# Antibody Fv design against an adenylyl/guanylyl and SMODS C-terminal sensor domain-containing protein

Target: MAINWGPHFIVPSEVAKTFSGIVVLRENFDETLLRKELETLSLSGAILKVTNPWYYRRKNTDTWIKVGESEDREENFPVRWDTSTLENGLYEVLGRMHVLVKKGKEEKIIARQSIVEVTVKNAK

Starting Fv, with heavy chain (HC) and light chain (LC) each numbered sequentially: VH: QVQLQQSGTELVMPGASVKMSCKASGYTFTSYRIHWVKQRPGQGLEWIGSISASSGKTSHNEKFKGKATLTVDESSSTAYMQLSSLTSEDSAVYFCSRFPIIPGGEGYWGQGTSVTVSS VL: DIVLTQSPAILSVSPGERVSFSCRASQNVNVVLHWYQQRTNESPRLIIKYATLSVSGIPSRFSGSGSGTDFTLSINSVESEDIADYYCQQLQSSPYTFGGGTKLELK

Computed backbone of the complex, before any changes:
Amino acid sequence: MAINWGPHFIVPSEVAKTFSGIVVLRENFDETLLRKELETLSLSGAILKVTNPWYYRRKNTDTWIKVGESEDREENFPVRWDTSTLENGLYEVLGRMHVLVKKGKEEKIIARQSIVEVTVKNAK
Amino acid sequence: QVQLQQSGTELVMPGASVKMSCKASGYTFTSYRIHWVKQRPGQGLEWIGSISASSGKTSHNEKFKGKATLTVDESSSTAYMQLSSLTSEDSAVYFCSRFPIIPGGEGYWGQGTSVTVSS
Amino acid sequence: DIVLTQSPAILSVSPGERVSFSCRASQNVNVVLHWYQQRTNESPRLIIKYATLSVSGIPSRFSGSGSGTDFTLSINSVESEDIADYYCQQLQSSPYTFGGGTKLELK
Repeated sequence: MAINWGPHFIVPSEVAKTFSGIVVLRENFDETLLRKELETLSLSGAILKVTNPWYYRRKNTDTWIKVGESEDREENFPVRWDTSTLENGLYEVLGRMHVLVKKGKEEKIIARQSIVEVTVKNAK
Repeated sequence: QVQLQQSGTELVMPGASVKMSCKASGYTFTSYRIHWVKQRPGQGLEWIGSISASSGKTSHNEKFKGKATLTVDESSSTAYMQLSSLTSEDSAVYFCSRFPIIPGGEGYWGQGTSVTVSS
Repeated sequence: DIVLTQSPAILSVSPGERVSFSCRASQNVNVVLHWYQQRTNESPRLIIKYATLSVSGIPSRFSGSGSGTDFTLSINSVESEDIADYYCQQLQSSPYTFGGGTKLELK
């Protein structure tokens, strides 16, 4: 069973699936669950960095466009997605969490991601 | 059990400064920003600004830049707000708060610190 | 700045009636809109978060709806303990702002 320490998202998609204008994407990161997974992987060293890049694409297209990324854990990794210039329609939003962990002299990266389908619907 | 315990009532003279405290308990202090909110008697709520408990970086409502100075002391889990150059317009109750910034998040408020600027 | 306009300023209702509070935002806030109750001489208390989500410890008679710019808080059967001021708050964009409030009174 995979322990899911993140991403537990897409904020605000936990509440709504239709968006317009500026959308602030945030991550509900669970460090306790992350620590449990790191123990099972024998990666119990210091966590050096956590980043949360976000991407979107129009449904039925292949190219992910980067929205941005954040290291601000205190604010739940906020990223501003400006949908105001996007065509109305179905999109996929991909959130990714990257965790850099120290293991002896080495650094290791583990990652998890999630994708959600959303609708962009701007007035006019 | 999360608590935000604020310092007591302040009666101060015009032109003076006052510094109030907000002591946090029941959660990891460095994981959340502390927000400050003003409420004048019989009036609504105004956001003053916020401070990162881990880095000390601040964000202010432009209206309060120069009036309110926000600091934290990580070792005591305490946030502070200093109001300077006090006038009667500064007489209010001041709250510290933790806002819910994600759907799963919670909100907490201190009991408020009353400041009265004597004429 | 995003201005939140609450209406009406005062709601007078009888116990047991359904009541609705309005909050209109000057700009789109998507669903990043919270509702607070404040009784006389108390701190604000969060009652609905993200426009529609329930808050632990808050009676189920409270509910919220809306998105974008038009939001509603409802109490489906008002009780005497609900006498208070009610505020909406947006956290979509800094500076964060509150509505002017609606006072709930019993007839």

The structures and outcomes below are a model's predictions, and none was verified by measurement.

## 1. HC Ile102Thr

HC Ile102, in CDR-H3, packed against target Val11, Arg26, Asn28 and Asn76. In the Thr variant, predicted recognition of the target was far poorer. No reliable binding pose emerged, suggesting that a smaller, polar side chain could not fill this site.

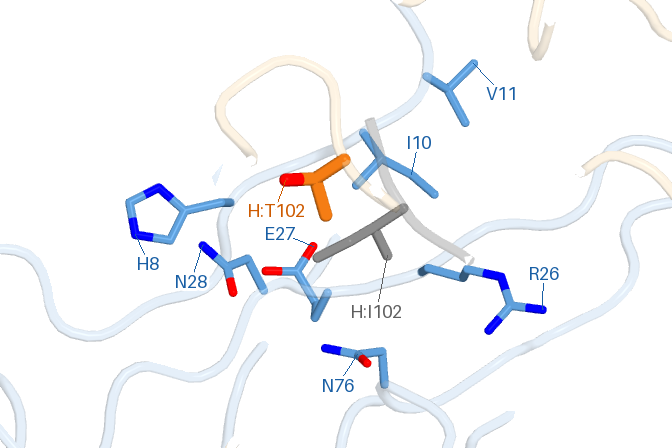
HC Ile102Thr near target Val11, Arg26, Asn28 and Asn76, with the old side chain gray, the new one orange and target residues blue. The close-ups each come from a single predicted structure, whose polar contacts are dashed; some don't hold up in repeat predictions, and the text doesn't count them.

## 2. HC Ser31Asn, Ile102Glu and Pro103Asn

HC Ser31 grazed target Glu74, while Ile102 and Pro103 shared target Val11, with Pro103 also reaching Glu14 and Val15. The prediction flagged a large affinity loss. The complex was unresolved, possibly because two nonpolar contacts became polar, though no edit was isolated.

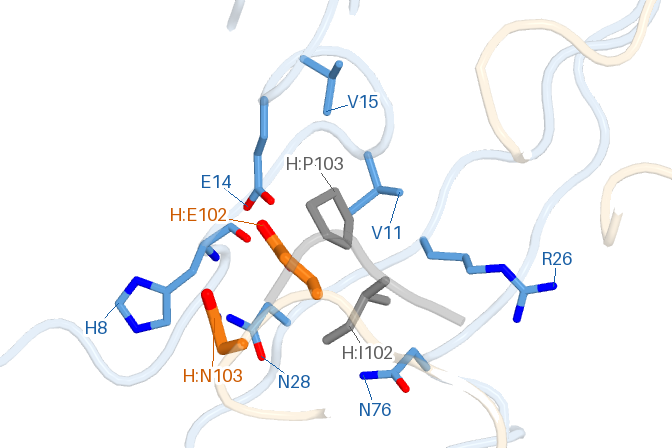
HC Ile102Glu and Pro103Asn, overlaid on the earlier pose near target Val11, Glu14 and Val15.

## 3. HC Ile101Asn and Ile102Ser, LC Val31Thr

HC Ile101 lay against target Arg26, Glu75 and Asn76, beside HC Ile102; LC Val31 met target Val15. Compared with the running best, these edits produced much looser predicted binding. The model could not place the Fv confidently, perhaps because all three reduced nonpolar packing.

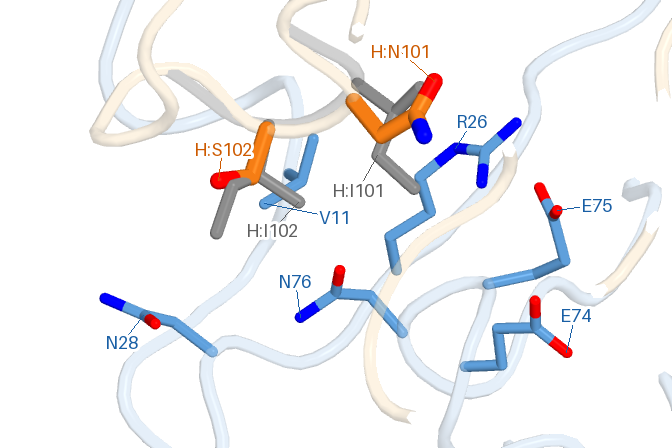
HC Ile101Asn and Ile102Ser, overlaid on the earlier pose near target Val11, Arg26 and Asn76.

## 4. HC Ser31Tyr

HC Ser31, in CDR-H1, only brushed target Glu74. Predicted recognition with Tyr about equalled that of the running best. Tyr hydrogen-bonded to target Glu31 and leaned on Arg73, but these apparently peripheral contacts added little.

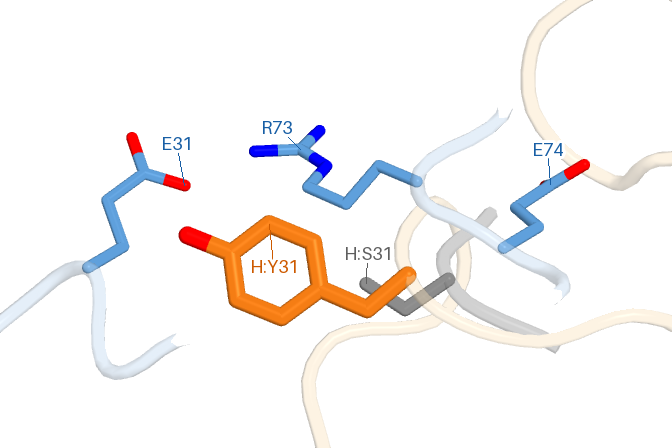
HC Ser31Tyr with target Glu31, Arg73 and Glu74.

## 5. HC Pro103Glu

HC Pro103 rested on helical target residues Val11, Glu14 and Val15. With the running best as the baseline, Glu sharply lowered predicted affinity. No dependable pose remained. Losing proline's rigid, nonpolar ring probably mattered, and target Glu14 may have repelled the new charge.

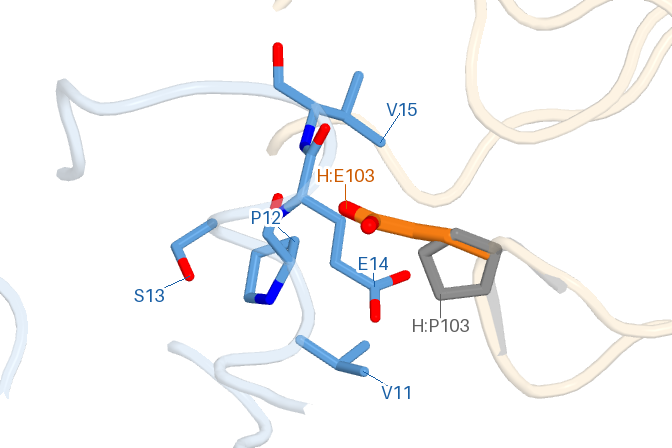
HC Pro103Glu, overlaid on the earlier pose near target Val11, Glu14 and Val15.

## 6. LC Asn28Ser

LC Asn28, in CDR-L1, hydrogen-bonded to the backbone and side chain of target Ser20. Modelled recognition was much poorer in the Ser variant. Its pose was uncertain; Ser may have been too short to replace the amide's two bonds.

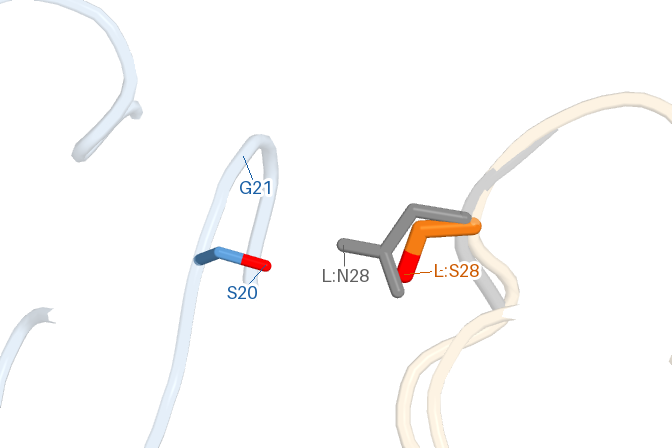
LC Asn28Ser, overlaid on the earlier pose near target Ser20 and Gly21.

## 7. HC Ser52Leu and Pro103Gly

HC Ser52, in CDR-H2, hydrogen-bonded to target Glu74, and HC Pro103 covered target Val11, Glu14 and Val15. The pair was flagged for a large predicted affinity loss. No convincing complex formed. Crowding by Leu, loop flexibility from Gly, or both could have been responsible.

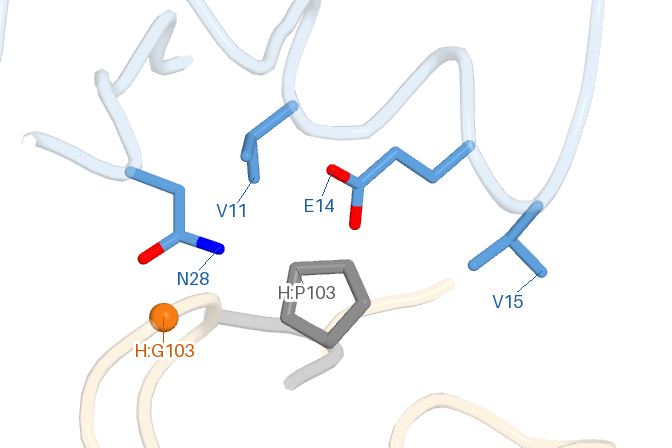
HC Pro103Gly, overlaid on the earlier pose near target Val11, Glu14 and Val15.

## 8. HC Ala53Leu

The backbone of HC Ala53 hydrogen-bonded to target Glu74. Leu produced predicted binding roughly equivalent to the running best. It made no lasting target contact, and HC Ile102 traded target Val11 and Asn28 for Ile10. The backbone bond appeared dispensable.

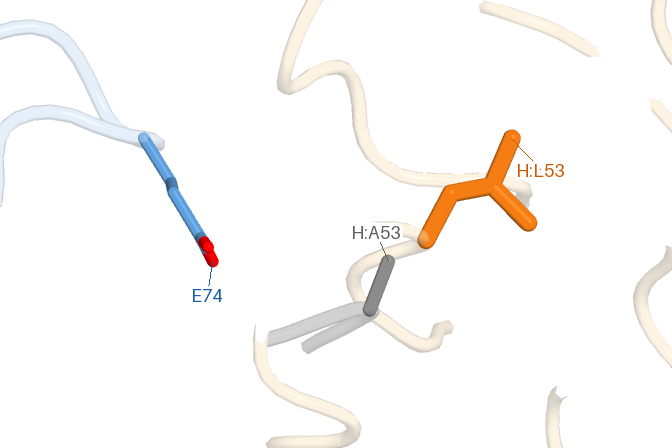
HC Ala53Leu beside target Glu74.

## 9. HC Ala53Leu, Gly104Arg and Gly105Gln

HC Ala53 bonded to target Glu74; in CDR-H3, Gly104 skimmed target Glu14 and Gly105 had no steady partner. Predicted recognition improved, making this the running best. HC Arg104 formed a salt bridge with target Glu14, and Gln105 grazed target Asn76. Since Ala53Leu alone was neutral, the CDR-H3 pair probably supplied the gain, perhaps through charge pairing.

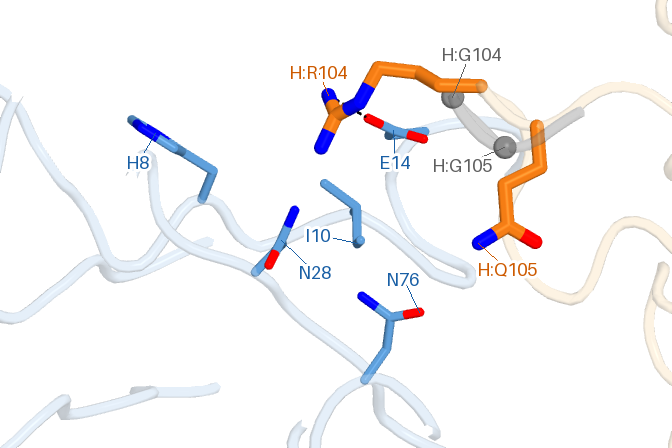
HC Gly104Arg and Gly105Gln with target Glu14, Asn28 and Asn76.

## 10. HC Gly107Ser

HC Gly107, late in CDR-H3, had no persistent target contact. Ser kept predicted affinity near baseline. It found no partner either, which likely explained the indifference.

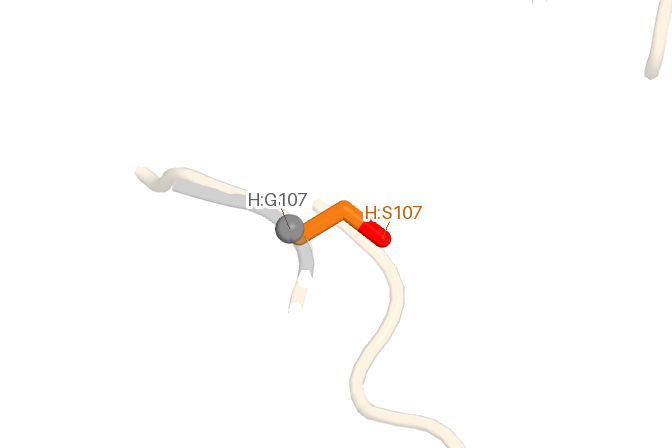
HC Gly107Ser, with no target residue close enough to draw.

## 11. LC Asn30Trp

LC Asn30 hydrogen-bonded to the backbone of target Ser20 and Ile22. In the Trp variant, predicted recognition was poorer. Trp packed against target Ala16, Phe19 and Val23 and bonded to the Thr18 backbone, while LC Leu53 left target Val15. The added bulk apparently did not repay the original bonds.

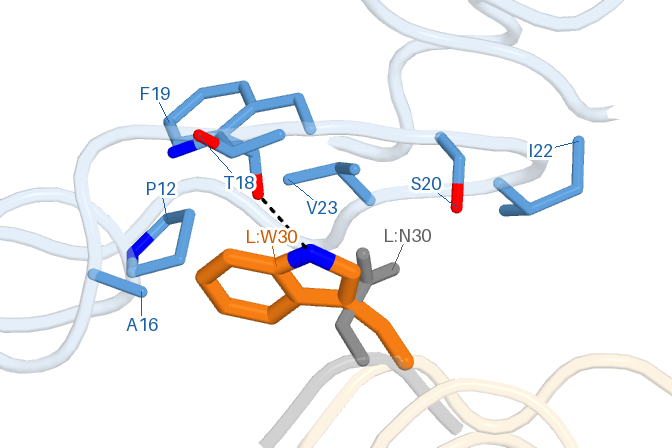
LC Asn30Trp with target Ala16, Thr18, Phe19, Ser20, Ile22 and Val23.

## 12. HC Ser31Arg, LC Val31Ile

HC Ser31 sat at the fringe of target Glu74, and LC Val31 contacted target Val15. The model flagged little change in affinity. Arg packed on target Glu74 but approached the like-charged Arg73, while Ile added target Ala16. Gains and costs may have cancelled.

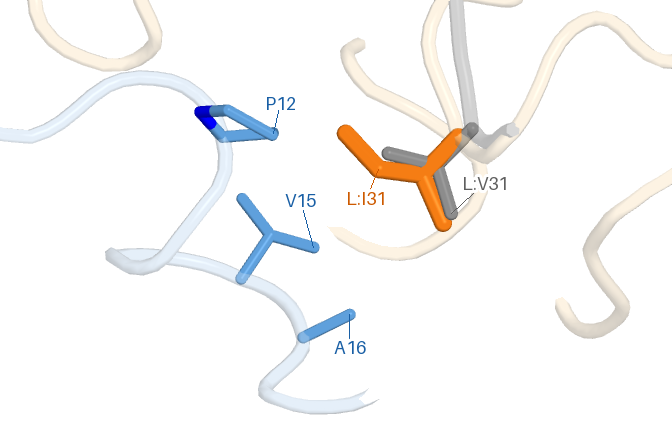
LC Val31Ile with target Pro12, Val15 and Ala16.

## 13. HC Ser52Gly

HC Ser52 offered a hydrogen bond to target Glu74. Gly produced tighter predicted binding and joined the running best. It scarcely met target Glu74, but the backbones of HC Ser54 and Ser55 now bonded to that residue, replacing Ser54's side-chain bond, and HC Arg33 packed against it again. Removing the side chain probably let the loop settle around the carboxylate.

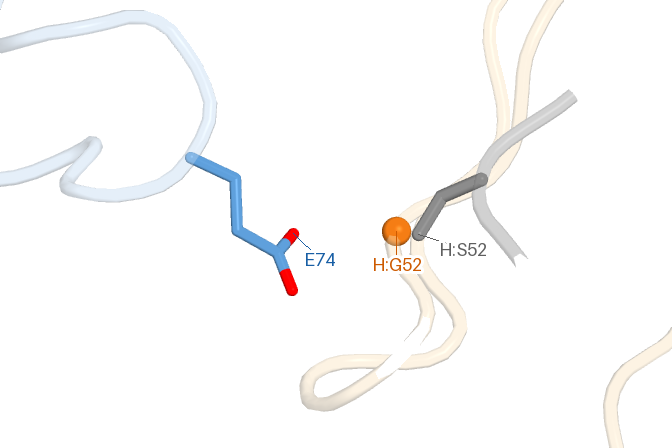
HC Ser52Gly beside target Glu74.

## 14. HC Arg33Lys and Arg104Lys

HC Arg33, in CDR-H1, formed salt bridges with target Glu74 and Glu75; HC Arg104 bridged to target Glu14 and touched Phe9. Predicted recognition roughly matched the running best. Lys33 kept the bridge to target Glu75, and Lys104 moved to target Asn28. The lost bridges seemed nonessential, although new backbone bonds elsewhere may have compensated.

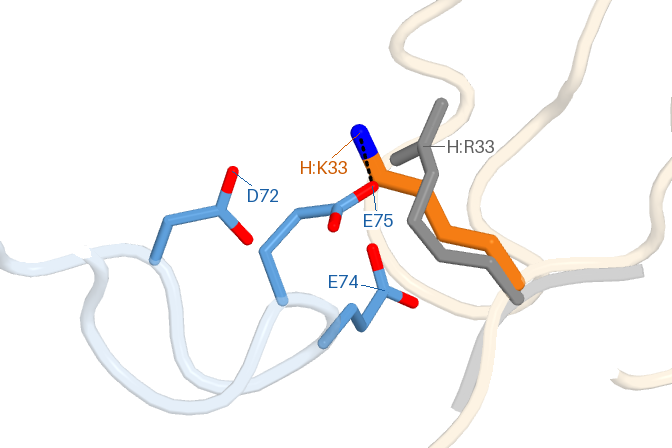
HC Arg33Lys with target Asp72, Glu74 and Glu75.

## 15. HC Gly52Arg and Ile102Asn, LC Asn28His

HC Gly52 lay near target Glu74, HC Ile102 packed among target Phe9, Val11, Arg26, Asn28 and Asn76, and LC Asn28 held target Ser20. Together the edits lowered predicted affinity far below baseline. Arg52 bridged to target Asp72 and Glu75, but HC Arg33 lost contacts. Asn102 touched target Ile10 and bonded to Asn76, giving up most of the packing, and His28 hardly reached target Ser20. Any of these losses could have contributed.

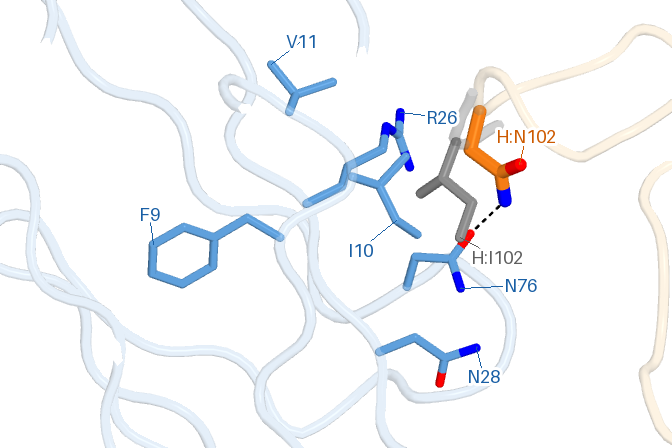
HC Ile102Asn with target Ile10, Val11, Arg26 and Asn76.

## 16. HC Ser54Asn, LC Leu91Ile

HC Ser54 bonded to target Glu74 through its backbone, and LC Leu91, in CDR-L3, brushed target Arg26. Predicted recognition stayed intact. Both contacts persisted, probably because neither depended much on the side chain.

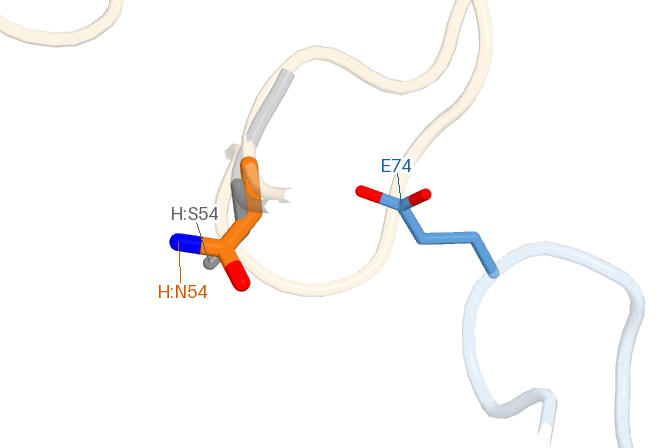
HC Ser54Asn beside target Glu74.

## 17. HC His35Arg and Ile101Phe

HC His35, in CDR-H1, had no stable target contact, while HC Ile101 packed against target Glu75 and Asn76. The prediction flagged an affinity gain, and both edits were kept. Arg35 formed a salt bridge with target Glu75, Phe101 lay against target Arg26, and HC Arg33 gained a bridge to target Asp72. Charge pairing and aromatic packing on arginine were both plausible causes.

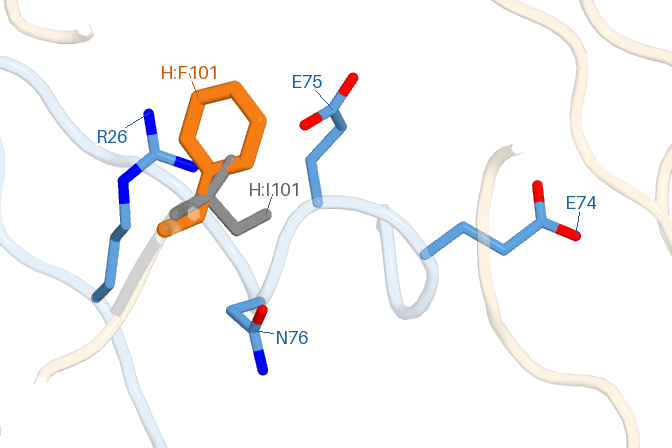
HC Ile101Phe with target Arg26, Glu75 and Asn76.

## What the predictions favored

The trial 17 design was the overall best, with a confidently modelled interface and predicted binding far better than the start. It carried HC His35Arg, Ser52Gly, Ala53Leu, Ile101Phe, Gly104Arg and Gly105Gln, with the LC unchanged.

Final Fv: VH: QVQLQQSGTELVMPGASVKMSCKASGYTFTSYRIRWVKQRPGQGLEWIGSIGLSSGKTSHNEKFKGKATLTVDESSSTAYMQLSSLTSEDSAVYFCSRFPFIPRQEGYWGQGTSVTVSS VL: DIVLTQSPAILSVSPGERVSFSCRASQNVNVVLHWYQQRTNESPRLIIKYATLSVSGIPSRFSGSGSGTDFTLSINSVESEDIADYYCQQLQSSPYTFGGGTKLELK

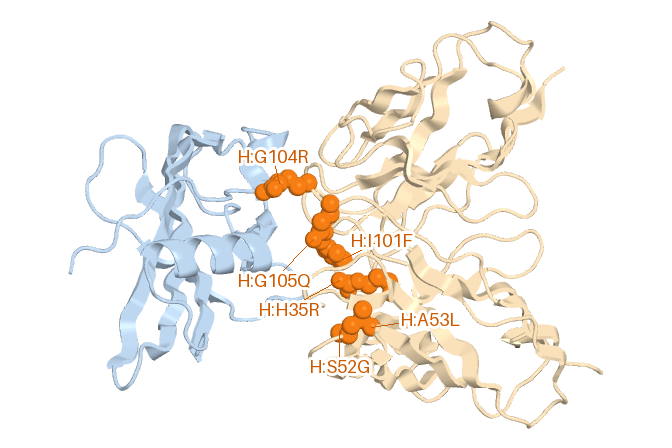
The final complex, with the target pale blue, the binder pale orange and side chains that differ from the start as orange spheres.

At the target's acidic loop (Asp72, Glu74 and Glu75), the predictions favored positive side chains at HC 33 and 35, and Gly at HC 52, with the HC 54 and 55 backbones bonding to target Glu74.

Around target Val11, Val15 and Arg26, they favored nonpolar HC Phe101, Ile102 and Pro103. HC Arg104 and Gln105 suited the rim, although the salt bridge to target Glu14 was absent from the final model. LC Val31, Tyr50 and Leu53 covered target Val15, while the amides of LC Asn28 and Asn30 held target Ser20 and Ile22.

The edits to avoid, by these predictions, were polar replacements for HC Ile102, removal of HC Pro103 and replacement of LC Asn28 or Asn30. Bulk at HC 52 was also suspect, though tested only alongside other edits.